The site on the bacterial cyclophilin TM1367-like domain-containing protein poses a mixed chemical problem. Tryptophan, tyrosine and proline rings offer nonpolar surface, but they lie among polar side chains and loop backbones that need hydrogen-bond partners once water is displaced. Here a nanobody is edited against this site, with each step made on the running best and compared with it. All structures and binding outcomes come from computation, and none from experiment.

Target sequence: MIEPGKLVRVKIGDLTLNAELYRSDAAEDFWESLPQSGTVNRWGQEVYAAIPLQLEPTAEDREVVFVGELAYWPPGSALCVFWGPTPASRSPEEIRAASKVIPLGRLRIVPTPDLDSSQAGDTITVERAE

Starting nanobody: QVQLVESGGGLVQAGGSLRLSCAASGRTISNYDMAWFRQAPGKEREFVAAVFVTGVPVYADSVKGRFTISRDNAKNTVFLQMNSLKPEDTAVYYCAAVDNSGSGNKGGGPDYWGQGTQVTVSS

A model of the two together, with the target as the first chain:
């Protein structure tokens, strides 16, 4: 069904990151839709950006996510990248989306200081990596 | 630099309704994600609802279908309509603003908080 994790390149402004997509139908649909681009907004230690993709809810949707997780947020049709607490988080150790998200993958390296410097209005792009 | 003042709290019977308002000053809220939080005695403050700059609303599971958040950027005001109130909704409700530029609180929390308004739901 889903191949072993596929590599993508994520750019947020001048920051370039590598991520590995999960082996799920949602991650495969996201991969097939690449490249994607959107305008960054911040929500605590998260960026989100509307993209032209509609993904269906899955059994794996969750509010609590992992450090460096990429996800799709259906209410905003948004690609999300999480690296720490958000306004919805219940503790400093919890990374919680505003509502359930569809998990897509993980950043390979999570450079928190560089991610913290990302700003609304930056462009986020995601493309297949060779 | 943003001041937030909540109003509309009070005592209400279970099953009743209240409408909270949050008046902002200092800056327009048009560039902020606006949120409501609540804190019950002896509990941690918890997320209730947010309305993003895009107009998209989201709700905690415990209030979905009962509460409605809205914003009126022209009046610099945010609202929380609370219907079908339950005793477990009893809390101090806080309005909050999230600066989504990237210059905000690195701990992930909102950048500005109101002083809170008490909501008490009697059985």
């Amino acid at each position: 069904m889903i191949e072993p994790g596929k590599l993508v390149r994520v750019k947020i402004g001048d920051l370039t990151l590598n991520a590995e997509l999960y082996r799920s139908d949602a991650a495969e649909d996201f991969w097939e839709s690449l490249p994607q681009s959107g305008t960054v907004n911040r929500w605590g230690q998260e960026v989100y950006a509307a993209i032209p993709l509609q993904l269906e809810p899955t059994a794996e949707d969750r509010e609590v996510v992992f450090v460096g997780e990429l996800a799709y947020w259906p209410p905003g049709s948004a690609l999300c990248v999480f690296w720490g607490p958000t306004p919805a988080s219940r503790s400093p150790e919890e990374i919680r989306a505003a509502s359930k998200v569809i998990p897509l993958g993980r950043l390979r390296i999570v450079p928190t200081p560089d991610l913290d410097s990302s700003q609304a209005g930056d462009t986020i792009t995601v493309e297949r990596a060779e | 630099q943003v001041q937030l003042v909540e109003s509309g709290g009070g005592l209400v019977q279970a099953g009743g309704s209240l409408r909270l308002s949050c008046a902002a000053s200092g800056r327009t809220i048009s560039n902020y994600d606006m949120a409501w939080f609540r804190q019950a005695p002896g509990k941690e403050r918890e997320f209730v609802a947010a309305v993003f700059v895009t107009g998209v609303p989201v709700y905690a599971d415990s209030v979905k279908g009962r509460f409605t958040i809205s914003r009126d950027n022209a009046k610099n005001t945010v609202f929380l309509q609370m219907n079908s109130l339950k005793p477990e909704d009893t809390a101090v409700y806080y309005c909050a603003a999230v600066d989504n530029s990237g210059s905000g609180n690195k701990g992930g929390g909102p950048d500005y908080w109101g002083q809170g308004t008490q909501v008490t739901v009697s059985s």

Residues are numbered sequentially along each chain, not by an antibody scheme.

## Step 1: Phe52Val and Asn100Tyr

Phe52Val in CDR2 with Asn100Tyr in CDR3 is predicted to be strongly damaging. In the starting design, Phe52 lies against target Trp43, Tyr48, Trp73 and Ala98, while Asn100 forms a backbone hydrogen bond with target Arg42. The variant cannot be placed reliably. Lost aromatic packing, crowding by the tyrosine or both could be responsible.

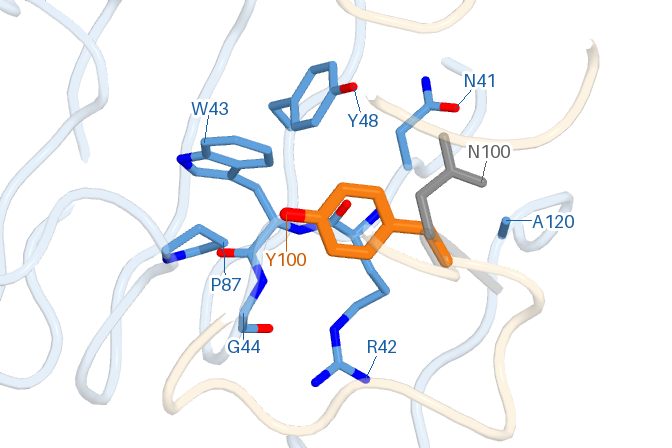
Asn100Tyr is laid onto the earlier pose, with the old side chain gray, the new one orange and target residues, including Asn41, Arg42 and Tyr48, blue. Each close-up shows one of several predicted models, with close polar atoms joined by dashes; the text follows the consensus of the predictions, so the two can differ.

## Step 2: Phe52Leu and Gly109Val

Pairing Phe52Leu with Gly109Val in CDR3 is predicted to be damaging. Leucine keeps position 52 hydrophobic but lacks a flat ring, and valine adds bulk where glycine only grazed target Pro87. No dependable complex emerges, and the two effects cannot be separated.

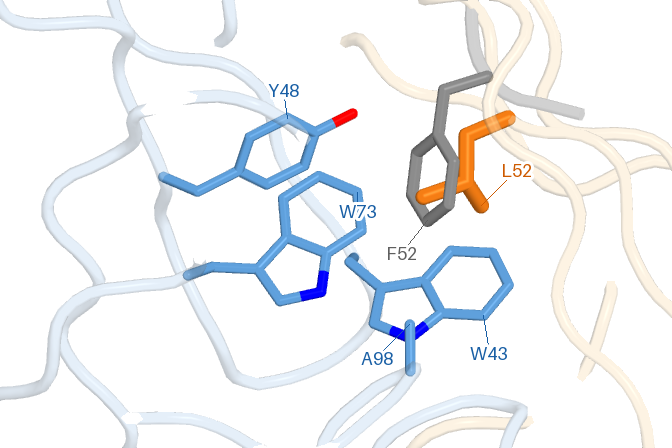
Phe52Leu is shown with target Trp43, Tyr48, Trp73 and Ala98.

## Step 3: Phe52Tyr

On its own, Phe52Tyr is predicted to be strongly damaging. The edit adds only a hydroxyl, yet the binding geometry becomes uncertain. The target's aromatic cluster may offer neither room nor a hydrogen-bond partner for a polar group at the ring's tip.

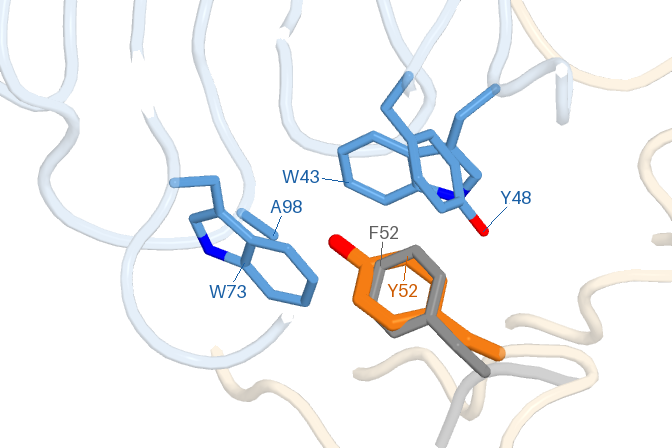
Phe52Tyr appears among target Trp43, Tyr48, Trp73 and Ala98.

## Step 4: Gly102Arg

The CDR3 edit Gly102Arg is predicted to be damaging. Gly102 sits at the fringe of target Arg42, Asp116 and Ser118 to Ala120, and the variant has no reliable placement. Arginine might crowd this edge, repel Arg42 or restrict the loop's backbone. The starting design remains the running best.

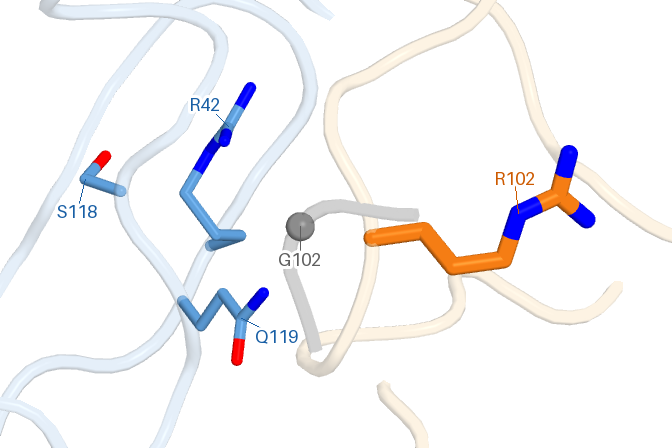
Gly102Arg is drawn beside target Arg42, Ser118 and Gln119.

## Step 5: Val98Ala and Pro110His

Together, Val98Ala and Pro110His in CDR3 are predicted to be strongly advantageous. Both positions still rest against target Pro87, although the shorter Ala98 no longer reaches Trp43. Binder Gly109 gains a backbone hydrogen bond with target Thr86, and binder Val56 meets target Gly76. Binder Asp61 also ceases to lie near the like-charged target Glu63.

These changes apparently outweigh the loss of binder Asp33's hydrogen bond to target Tyr48 and of binder Phe37's contact with Pro87. CDR3 may settle better against the target loop, but neither edit can be credited alone. Both are carried forward.

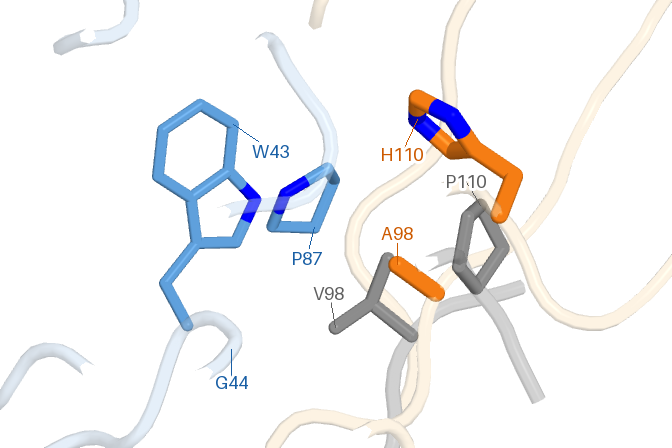
Val98Ala and Pro110His are shown with target Trp43, Gly44 and Pro87.

## Step 6: Val58Asn

In CDR2, Val58Asn is predicted to be strongly damaging. Asparagine keeps valine's contacts with target Trp73 and Ala98 and adds hydrogen bonds to target Ser99 and the Ala98 backbone. The contacts alone therefore do not explain the result. One possibility is that the new bonds fail to repay the cost of stripping water from an amide.

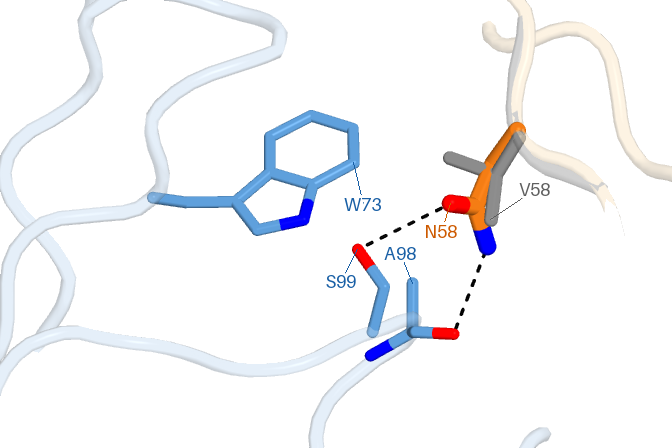
Val58Asn is drawn with target Trp73, Ala98 and Ser99.

## Step 7: Thr54Ile and Val58Leu

The CDR2 pair Thr54Ile and Val58Leu is predicted to be advantageous. Thr54 only skirted target Asn41 and Tyr48, whereas isoleucine lies against Tyr48. Leucine retains target Ala98 and exchanges Trp73 for Ser99. Elsewhere, binder Asp33 regains its hydrogen bond to Tyr48, binder Asn100 meets Asn41, and binder Val56 leaves target Gly76. Added nonpolar coverage plausibly helps, though each edit's share is unknown. Both join the running best.

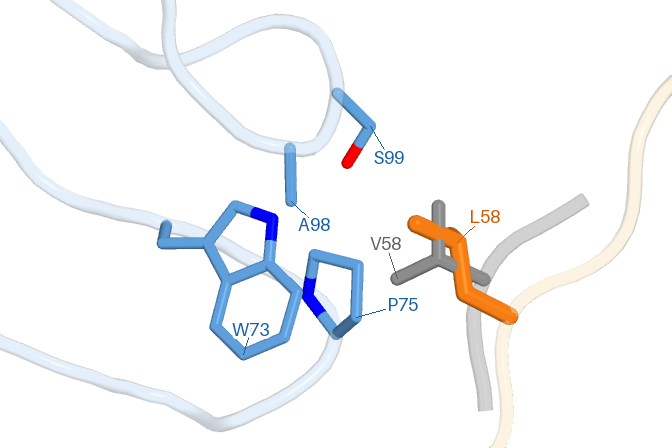
Val58Leu appears with target Trp73, Pro75, Ala98 and Ser99.

## Step 8: Leu58Pro and Gly109Ser

Combining Leu58Pro with Gly109Ser is predicted to be strongly damaging. Leu58 covered target Ala98 and Ser99, and Gly109 bonded to the backbone of target Thr86. The variant's contacts are uncertain. Proline may distort the end of CDR2, and serine may disfavor a backbone shape that glycine adopts easily.

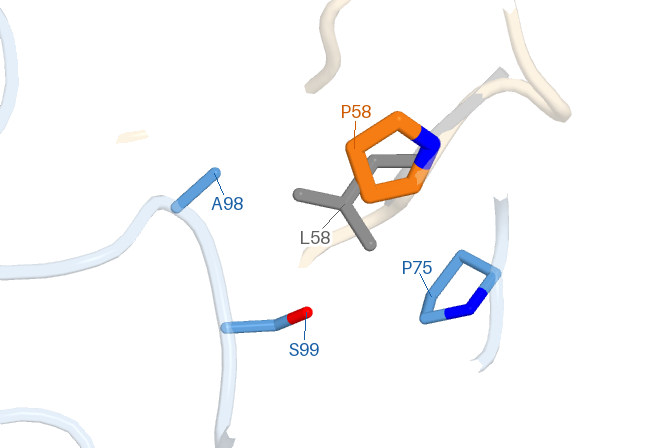
Leu58Pro is laid onto the earlier pose near target Pro75, Ala98 and Ser99.

## Step 9: Gly107Arg

Gly107Arg, in CDR3, is predicted to be advantageous. Glycine makes only glancing contact with target Pro85 and Pro92, and arginine does little more, also brushing Ser91. These marginal contacts do not explain the gain, which could reflect loop shape or longer-range electrostatics. The edit is carried forward.

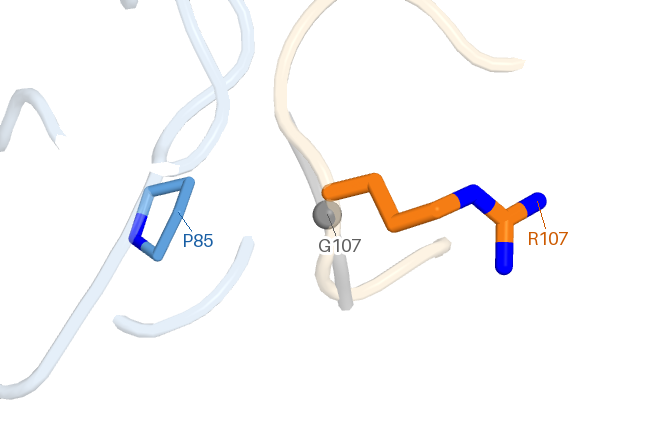
Gly107Arg is shown near target Pro85.

## Step 10: Asp99Trp

The single CDR3 edit Asp99Trp is predicted to be strongly damaging. Either residue only grazes target Arg42, but the neighbors change: binder Asn100 loses a hydrogen bond to target Tyr48, and binder Ser101 loses its backbone bond with target Ala120. This suggests that position 99 helps shape the loop and that a bulky indole disturbs it.

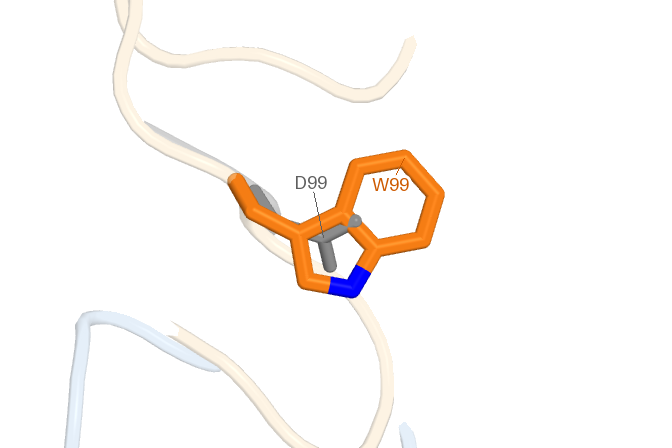
Asp99Trp is shown with no target residue close enough to be drawn.

## Step 11: Phe52Tyr and Ser101Met

Phe52Tyr with Ser101Met is predicted to be strongly damaging. In the running best, Phe52 contacts target Trp43, Trp73 and Ala98, and Ser101 pairs with the backbone of target Ala120. The variant yields no trustworthy arrangement. Given step 3, the tyrosine could account for this, so little can be concluded about methionine.

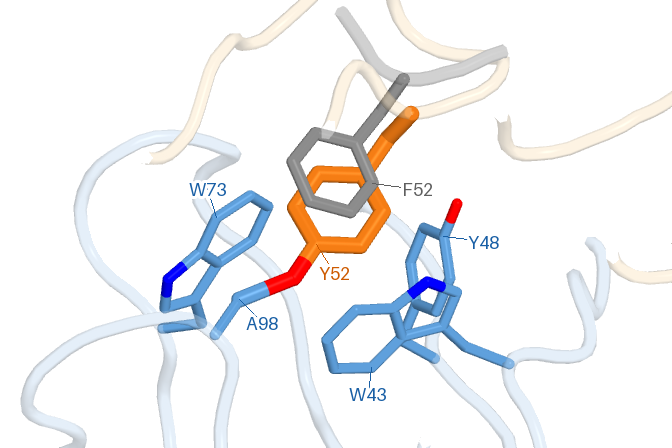
Phe52Tyr is drawn against target Trp43, Tyr48, Trp73 and Ala98.

## Step 12: Arg107Val and His110Tyr

Made together, Arg107Val and His110Tyr are predicted to be strongly damaging. Valine engages target Pro85 and Ser89 more closely than arginine did, but tyrosine gives up histidine's contact with Pro87 and finds no stable replacement.

The binder shifts. Its Asp33 trades packing against target Trp43 for a hydrogen bond and loses the bond to Tyr48, while its Leu58 leaves target Ser99. New contacts from binder Asn100 to Trp43 and from binder Gly102 to target Arg42 apparently do not compensate. Either edit could drive the shift.

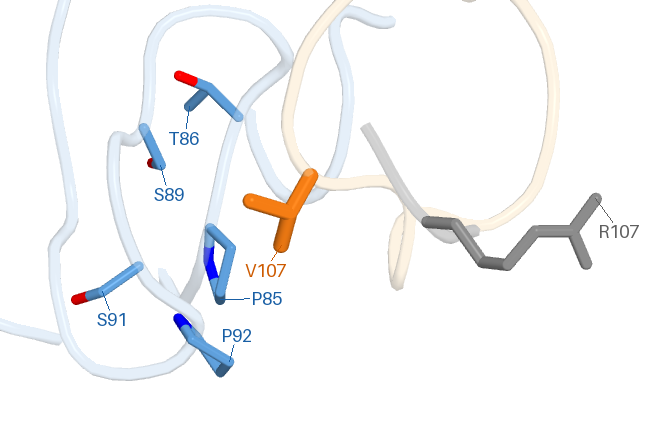
Arg107Val is shown with the old binder laid onto the new pose, near target Pro85, Thr86, Ser89, Ser91 and Pro92.

## Step 13: Gly109Arg

By itself, Gly109Arg is predicted to be strongly damaging. The backbone hydrogen bond with target Thr86 disappears, and arginine merely brushes Pro87. Binder Asp33 also loses target Trp43 and Tyr48, and binder Leu58 loses target Ser99. Glycine probably permits a close backbone approach that helps seat the rest of the interface.

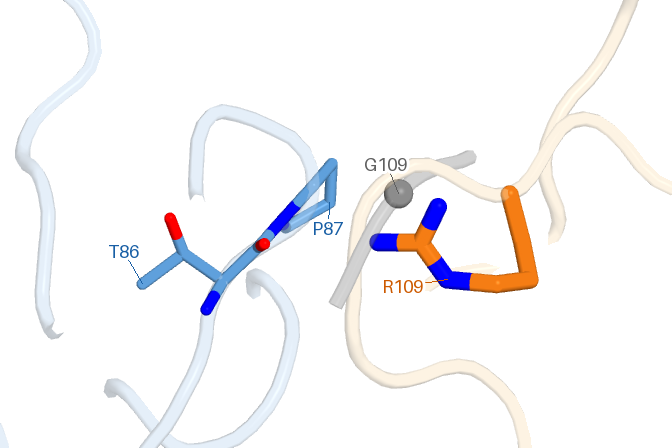
Gly109Arg appears beside target Thr86 and Pro87.

## Step 14: Leu58Gly and Gly109Tyr

The combination of Leu58Gly and Gly109Tyr is predicted to be strongly damaging. Without a side chain, position 58 scarcely reaches target Trp73 and Ala98. Tyr109 contacts target Gly44 and Pro87 and bonds to the Pro85 backbone, in place of the Thr86 bond.

The binder moves, bringing framework Phe37 against Pro87 and Phe47 against target Trp43 and Ala88. Binder Asp33 loses Trp43, binder Ala98 loses Pro87, and binder Asn100 loses its backbone bond with target Arg42. The new contacts seem a poor exchange, though the edits' effects are not separable.

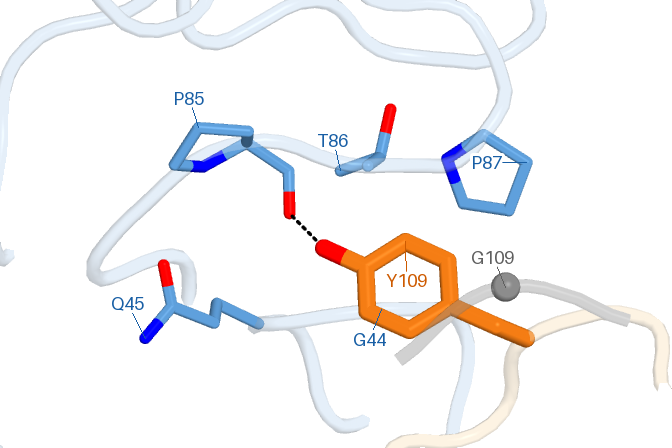
Gly109Tyr is shown with the old binder laid onto the new pose, near target Gly44, Gln45, Pro85, Thr86 and Pro87.

## Step 15: Asp33Arg and Ser101Thr

Asp33Arg in CDR1, accompanied by Ser101Thr, is predicted to be strongly damaging. Asp33 lay against target Trp43 and bonded to Tyr48, while Ser101 bonded to the target Ala120 backbone. The variant cannot be positioned with confidence. A long cation may fit poorly near target Arg42, although threonine's branching could also disturb CDR3.

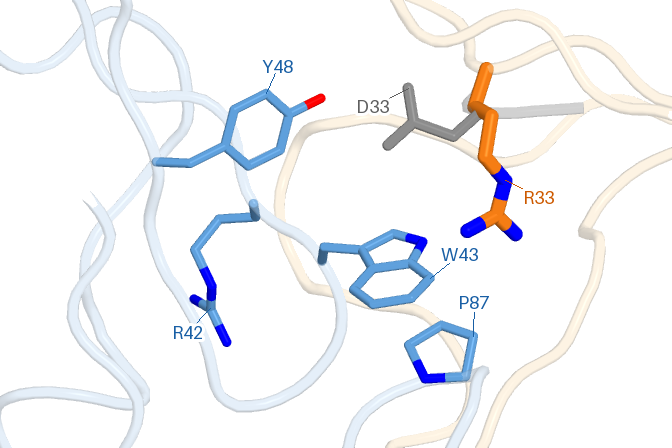
Asp33Arg is drawn with target Arg42, Trp43, Tyr48 and Pro87.

## Step 16: Phe52Val

In isolation, Phe52Val is predicted to be strongly damaging. As in step 1, the complex becomes uncertain, now without any edit at position 100. Valine is probably too short to span target Trp43, Trp73 and Ala98 as the phenyl ring does.

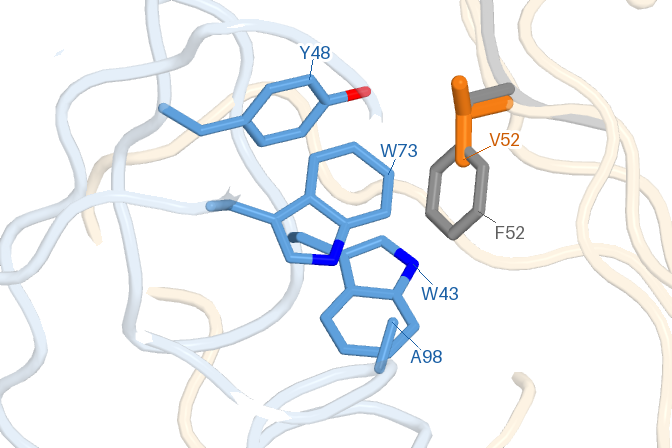
Phe52Val is laid onto the earlier pose among target Trp43, Tyr48, Trp73 and Ala98.

## Step 17: Asp33Trp and Phe52Trp

Introducing Asp33Trp and Phe52Trp is predicted to be strongly damaging. Trp33 keeps contact with target Trp43 but lacks aspartate's bond to Tyr48. Trp52 retains phenylalanine's partners and adds Tyr48. Binder Asn100 gains a hydrogen bond to target Asn41 but loses those to Arg42 and Tyr48, and binder Ala98 leaves target Pro87. One or both larger rings may displace CDR3.

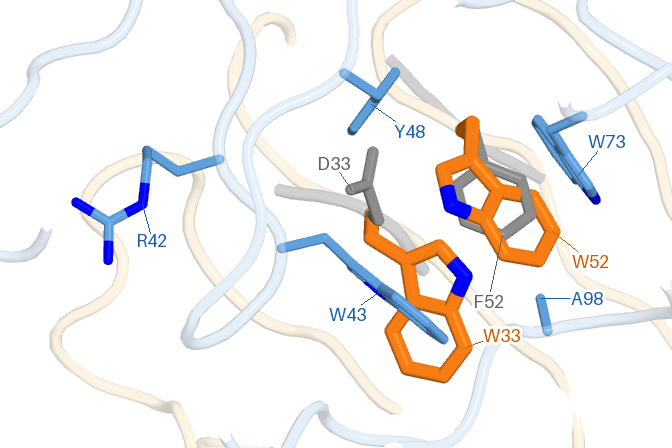
Phe52Trp and Asp33Trp appear with target Arg42, Trp43, Tyr48, Trp73 and Ala98.

## Step 18: Arg107Lys

Arg107Lys is predicted to be tolerated, with essentially no change. Lysine stays loosely near target Pro85 and Pro92 and no longer brushes Ser91. A long, positively charged side chain may be sufficient here, with no specific need for arginine's guanidinium. The running best keeps Arg107.

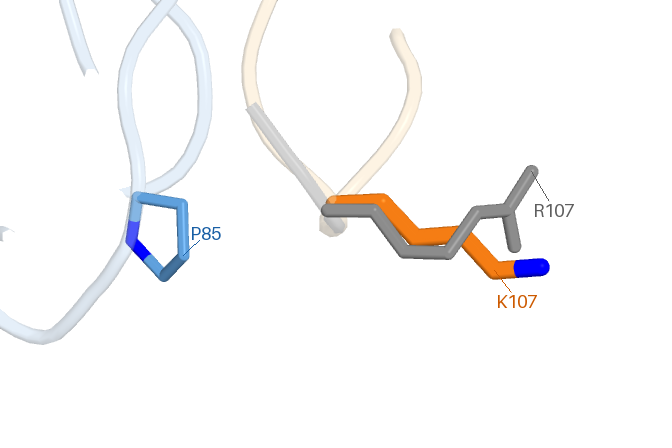
Arg107Lys is shown near target Pro85.

## The resulting design

The best design overall is the one from step 9, which carries Thr54Ile, Val58Leu, Val98Ala, Gly107Arg and Pro110His. Relative to the start, this set is predicted to be strongly advantageous, and its interface is modelled with confidence.

Final nanobody: QVQLVESGGGLVQAGGSLRLSCAASGRTISNYDMAWFRQAPGKEREFVAAVFVIGVPLYADSVKGRFTISRDNAKNTVFLQMNSLKPEDTAVYYCAAADNSGSGNKRGGHDYWGQGTQVTVSS

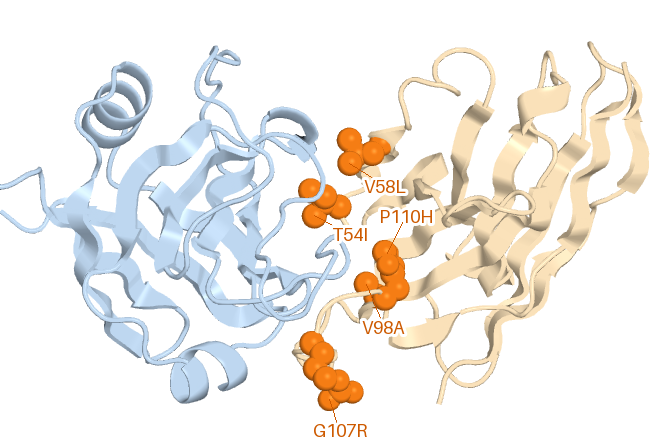
The final complex is shown with the target pale blue, the binder pale orange and the side chains that differ from the start as orange spheres.

## What the target wants from a binder

The predictions favor a hydrophobic CDR2 centered on Phe52, which meets target Trp43, Trp73 and Ala98. Valine and tyrosine are each predicted to be damaging there, as are the pairs containing leucine or tryptophan. Aliphatic side chains suit the surrounding positions: Ile54 against target Tyr48, Val56 against target Trp73 and Pro75, and Leu58 against target Ala98 and Ser99.

The favored polar contacts come from small residues. Binder Asp33 and Asn100 hydrogen-bond to target Tyr48, while the backbones of binder Asn100, Ser101 and Gly109 pair with those of target Arg42, Ala120 and Thr86, respectively. Binder Ala98 and His110, favored as a pair, cover target Pro87, and binder Lys106 lies against target Gln45 and Asp116. At the peripheral position 107, arginine and lysine serve about equally.

The predictions disfavor asparagine at binder position 58, tryptophan at 99 and arginine at 102 or 109. Every variant replacing Gly109 or Asp33 fares worse, although most also carry a second edit. Extra packing or hydrogen bonds are not enough to improve predicted binding, particularly when they come at the expense of CDR3's backbone pairing with the target.